# Shaping a minibinder against DksA

The target is the RNA polymerase-binding protein DksA from Pseudomonas.

Target sequence: MNVEQLLAQSADQYMCEDQLEFFRQKLAEKAAMLRERIEKNQALCKIERQPDEADSASAEEDRSTATRLIEMDLQTLKQIDAAFKAIDAGDYGFCADTGEPITLQRLLVIPESLLSVEAMQAREARGRHQRAA

Starting binder: SEARREWIEALQTSDNPPEVLEYYRRYRRADDDDDDDAGGRALDIKIVRHLIRRGRRKGAPEERIRLMEAVLAVLQ

All the structures and binding effects described here are computed predictions, and none has been measured.

## Helix 3 and the N-terminal region

What happens with R to N at position 53, in the binder's helix 3? Predicted binding is stronger, and this variant becomes the parent, the design that further changes build on. The arginine forms a salt bridge with target D91 and lies against G90, hydrogen-bonding to its backbone. Asparagine makes no lasting contact, but binder R54 and R57 gain hydrogen bonds to the backbone of target C95 and A89, respectively. Other contacts come and go too, so the benefit may lie in how the neighbors settle.

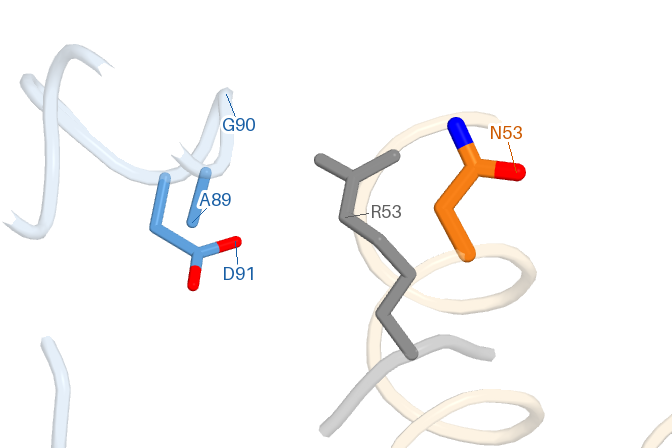
R to N at position 53 near target A89, G90 and D91, with the old side chain gray, the new one orange and target residues blue. Throughout, dashed lines are the polar contacts of just the one model drawn; the discussion ignores those that don't recur across predictions.

How does L to E at position 43, earlier in the same helix, fare? It makes predicted binding much weaker. Leucine rests against target Y14 and P101, whereas the glutamate variant cannot be placed reliably on the target. A likely reason is the cost of pulling a charged group out of water to sit against these largely nonpolar rings.

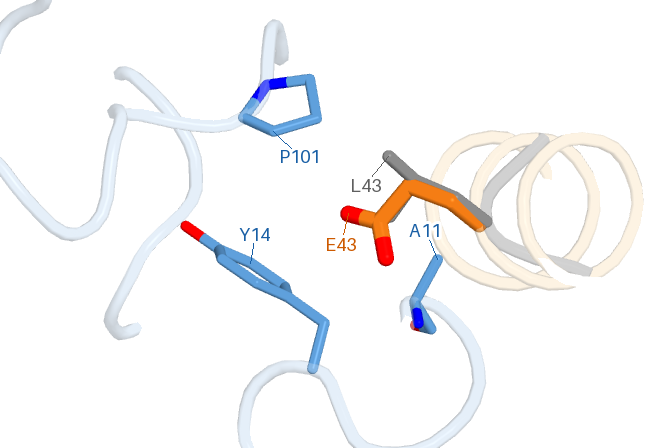
L to E at position 43, overlaid on the parent's pose beside target A11, Y14 and P101.

What about S to R at position 1, in the binder's N-terminal loop? Predicted binding is weaker. Serine only grazes target E100, and arginine finds no steady partner despite that nearby negative charge. So small a difference in contacts leaves the result unexplained.

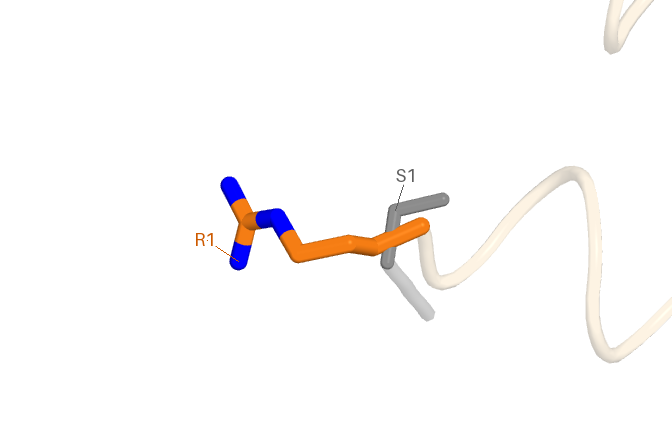
S to R at position 1, with no target residue close enough to draw.

What does Q to V at position 12 do in helix 1? The variant has much weaker predicted binding. Glutamine hydrogen-bonds to the backbone of target T98, and with valine the binder's placement becomes uncertain. Valine's short side chain cannot make that bond, and its branching suits helices poorly, so either could contribute.

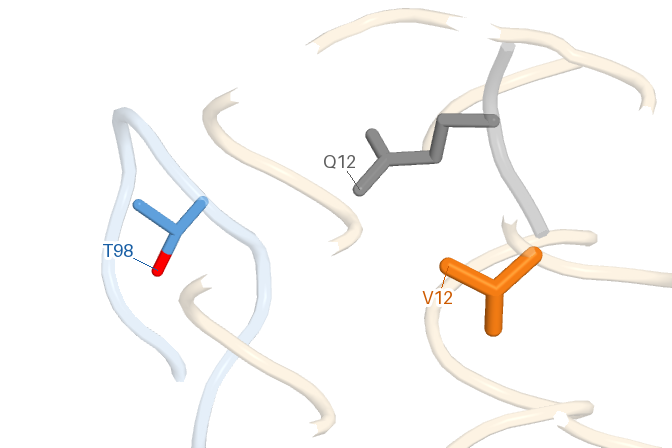
Q to V at position 12, overlaid on the parent's pose beside target T98.

## Facing the target's G90 to P101 loop

How does helix 3 respond to H to N at position 50? Predicted binding comes out stronger, and the change is carried forward. In the parent, histidine sits against target D91 and F94 without hydrogen-bonding to them. Asparagine keeps the F94 contact and forms hydrogen bonds with D91 and the backbone of G90. Its compact amide, both a donor and an acceptor, appears to fit this polar edge better, even though binder K46 stops packing against target D12.

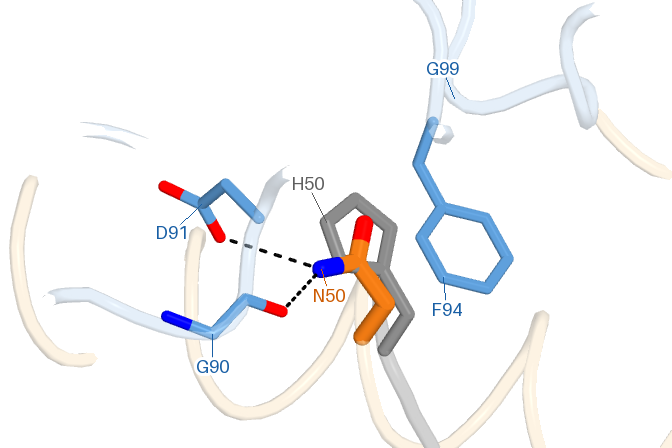
H to N at position 50, with target G90, D91, F94 and G99.

And N to L at position 50? Here predicted binding is weaker, so asparagine stays. Leucine touches target D91, F94 and G99, and binder L43 and R54 gain some packing too, but the hydrogen bonds to target G90 and D91 disappear. Since the two side chains are broadly similar in shape, this suggests that polar bonding matters more here than added nonpolar contact.

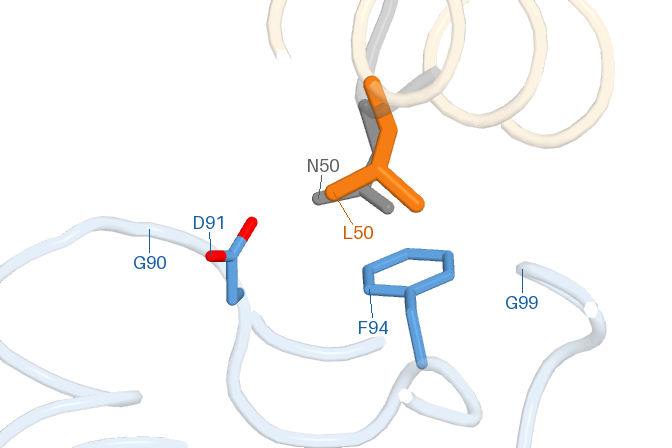
N to L at position 50, with target G90, D91, F94 and G99.

What follows from R to M at position 4, in helix 1? Binding is predicted to be much weaker. Both side chains lie against target P101, but only arginine forms a salt bridge with target E100. Methionine preserves the packing while removing the charge, which points to the salt bridge as the important loss.

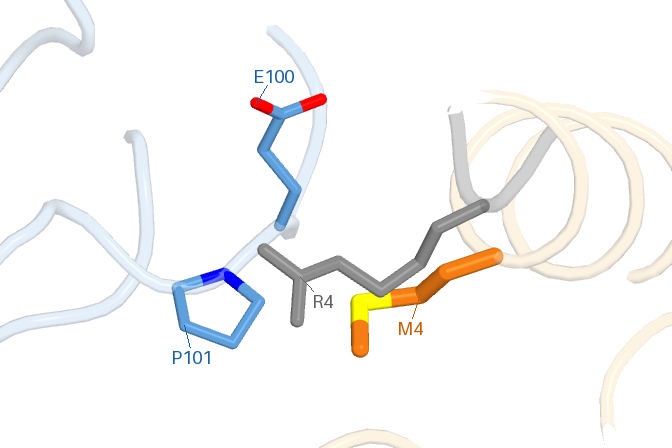
R to M at position 4, beside target E100 and P101.

What if Q to K at position 12 comes together with I to H at position 47? The pair leaves predicted binding much weaker. In the parent, binder Q12 bonds to the backbone of target T98 and binder I47 leans on target P101. The variant has no dependable bound arrangement to compare. A more polar side chain may suit the proline surface poorly, but neither change is tested alone, so the blame cannot be assigned.

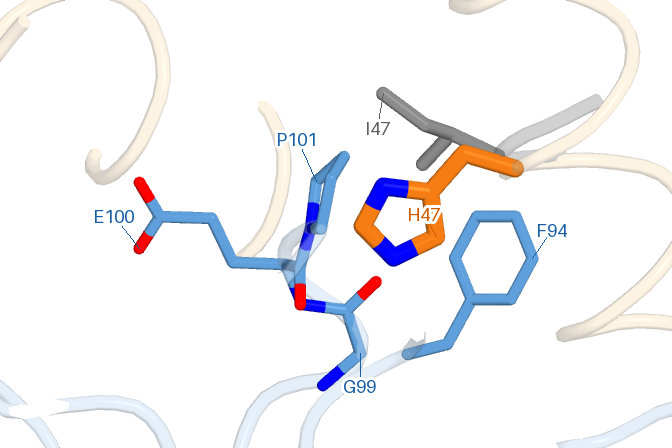
I to H at position 47, overlaid on the parent's pose near target F94, G99, E100 and P101.

## Along the middle of helix 3

How do K to N at position 46 and V to I at position 48 fare together? Predicted binding is far weaker. Lysine hydrogen-bonds to the backbone of target D12 and Y14, while the shorter asparagine merely brushes those residues and F94. Position 48 has no steady target contact in either form. Lost reach at 46 is a plausible cause, although isoleucine could also disturb the binder's own packing.

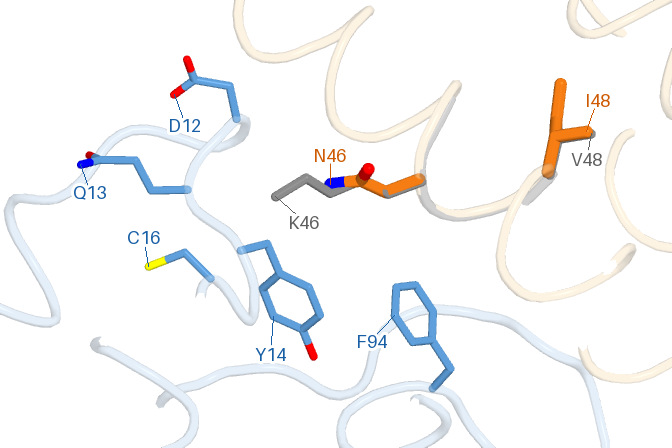
K to N at position 46 and V to I at position 48, with target D12, Q13, Y14, C16 and F94.

What is the effect of R to K at position 54? It gives weaker predicted binding. Arginine hydrogen-bonds along the backbone of target F94, C95 and A96, whereas lysine holds only A96. Both are positive, so the difference probably lies in arginine's broad, flat tip, which can donate hydrogen bonds in several directions within one plane.

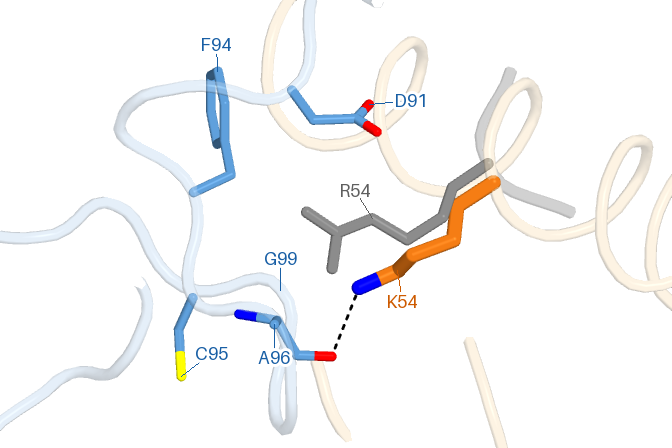
R to K at position 54, with target D91, F94, C95, A96 and G99.

Where does L to V at position 51 lead? Predicted binding is weaker than the parent's. Leucine lightly touches target T98 and G99, and the shorter valine loses that contact. Binder Q12 also loses its bond to target T98, while the backbone of binder S1 gains one to target E100. Leucine may therefore help position helix 1, a role that its light contact would hide.

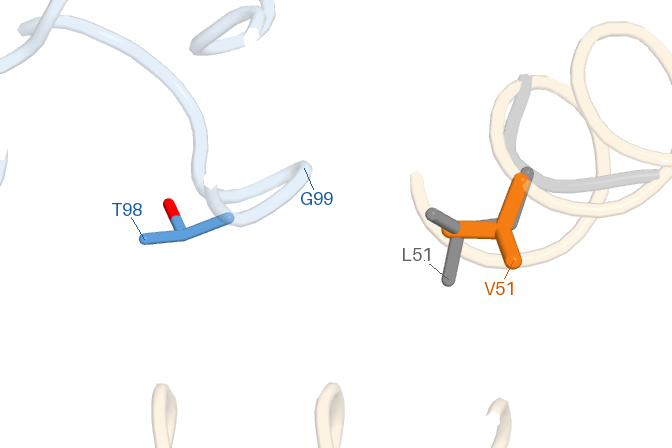
L to V at position 51, near target T98 and G99.

What about S to E at position 1 combined with K to Q at position 46? This variant's predicted binding is much weaker. Glutamate gives up serine's faint contact with target E100 and may be repelled by it. Glutamine keeps lysine's bond to the backbone of target Y14 but drops the one to D12. That fits a need for lysine's reach and charge, though the effects of the two changes cannot be separated.

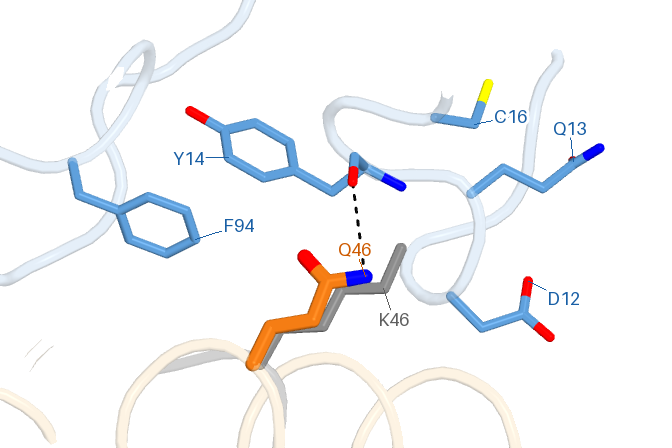
K to Q at position 46, with target D12, Q13, Y14, C16 and F94.

## The ends of helix 3 and neighboring helix 1

What does L to W at position 43 bring? Predicted binding becomes much weaker. Leucine fits against target Y14 and P101, but no reliable placement emerges with tryptophan. Its double ring may be too bulky, which would mean that being hydrophobic is not enough at this site.

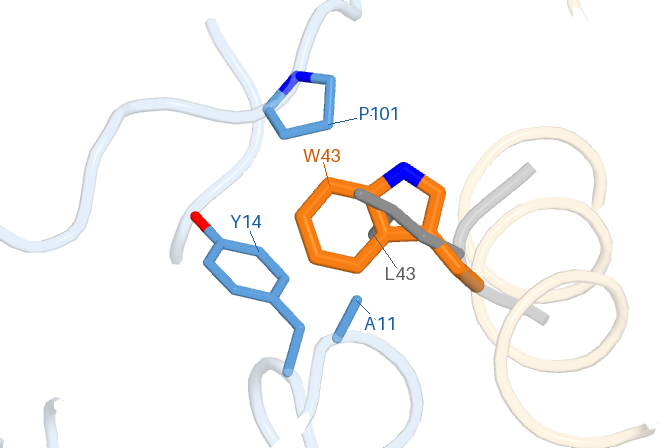
L to W at position 43, with target A11, Y14 and P101.

And L to Y at position 43? Predicted binding is weaker, though the drop is smaller than with tryptophan. Tyrosine retains the contacts with target Y14 and P101, adds A11, and bonds through its own backbone to target D12. Meanwhile, binder R4 loses its packing against target P101. The larger ring may gain its contacts at the expense of the surrounding fit.

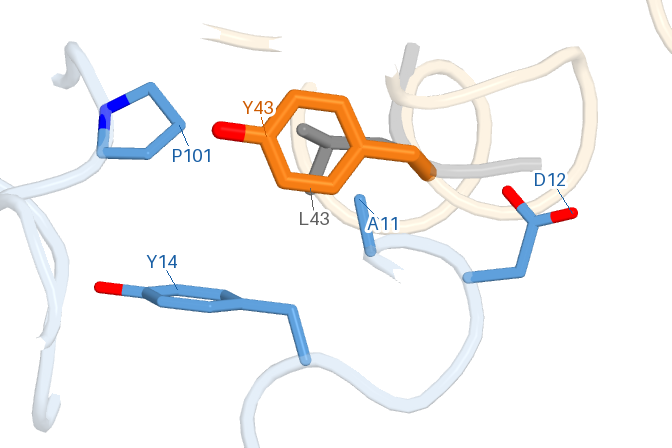
L to Y at position 43, with target A11, D12, Y14 and P101.

How does G to Q at position 40, near the start of helix 3, turn out? Predicted binding is stronger, making this the new parent. Glycine has no steady contact, and glutamine only skims target A11. Nearby, however, binder D36 gains a hydrogen bond to the backbone of target A11, and the backbones of binder G39 and target D12 bond to each other. Glutamine favors helices more than glycine does, so it may act by steadying this turn.

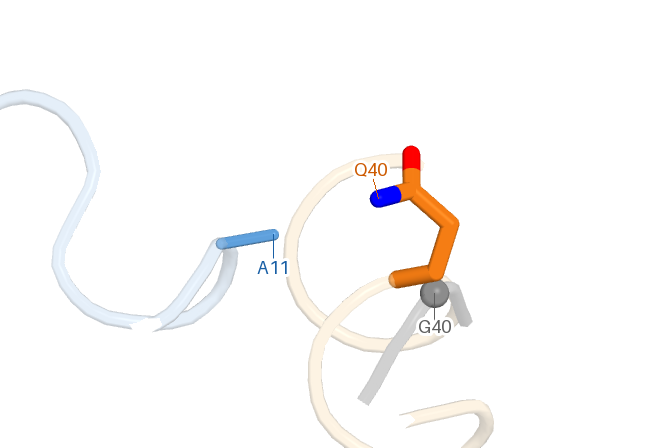
G to Q at position 40, beside target A11.

What does R to K at position 54 do in this new parent? This time predicted binding is much weaker. Lysine rests against target D91 and bonds to the backbone of C95, but loses arginine's bonds to F94 and A96. Again it seems unable to span the loop as arginine does, though the contacts do not explain why the penalty is larger.

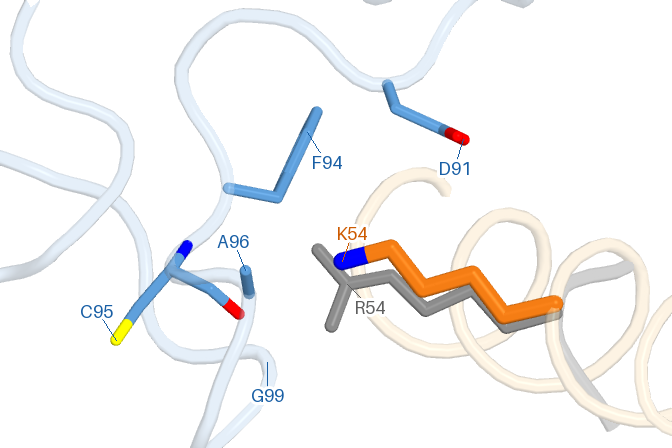
R to K at position 54, near target D91, F94, C95, A96 and G99.

What comes of Q to R at position 12 together with G to A at position 39? Predicted binding is stronger, and both changes are kept. Arginine preserves the hydrogen bond to the backbone of target T98 and also lies against that residue. Alanine packs against target D12 in place of glycine's backbone bond, and binder D36 loses its bond to target A11. Added packing and alanine's preference for helices may outweigh those losses, but neither change can take the credit alone.

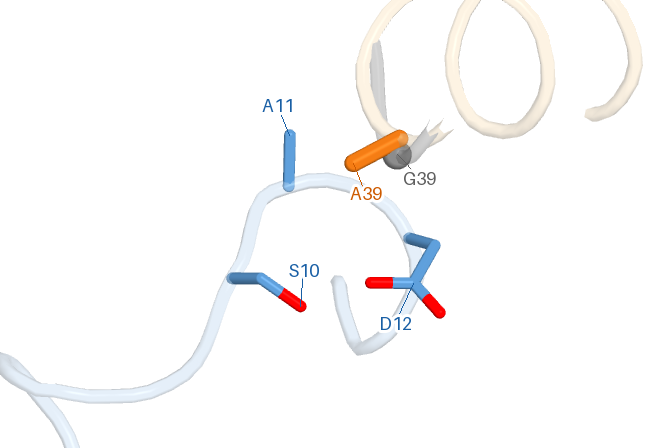
G to A at position 39, with target S10, A11 and D12.

## What DksA wants from a binder

That last variant is the best overall, with much stronger predicted binding than the starting design and a confidently modelled interface. It carries R12, A39, Q40, N50 and N53.

Final binder: SEARREWIEALRTSDNPPEVLEYYRRYRRADDDDDDDAAQRALDIKIVRNLINRGRRKGAPEERIRLMEAVLAVLQ

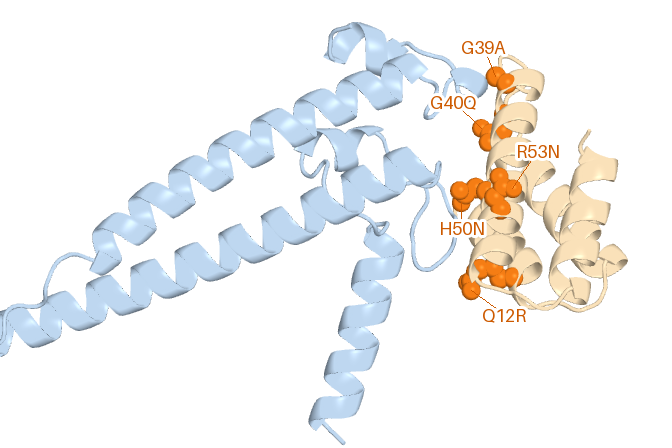
The whole final complex, with the target pale blue, the binder pale orange and side chains that differ from the start as orange spheres.

The predictions favor polar side chains that can reach the target's exposed backbone. On helix 3, that means lysine at 46 for target D12 and Y14, asparagine at 50 for target G90 and neighboring D91, and arginine at 54 for target F94 through A96. On helix 1, glutamine or arginine at 12 reaches target T98. The evidence is especially direct at binder positions 50 and 54, while 46 is only ever changed alongside another residue.

They also favor medium-sized nonpolar side chains around target Y14, F94 and P101. Leucine outperforms every alternative tried at binder position 43, and I47 packs nearby. Arginine is preferred to methionine at position 4, although its salt bridge to target E100 is absent from the final model. Binder R5 and R57 pair with target E118 and D91, respectively, but no variant tests them. At the margins, binder Q40, N53 and L51 are favored despite little direct contact, probably through effects on their neighbors.

The changes to avoid, by these predictions, are a negative charge or a large ring at 43, nonpolar replacements at 4, 12 and 50, a shorter side chain at 51 and probably 46, and lysine in place of arginine at 54. Against this surface, matching the charge appears to be only a start: a side chain also needs the length and shape to meet its partners.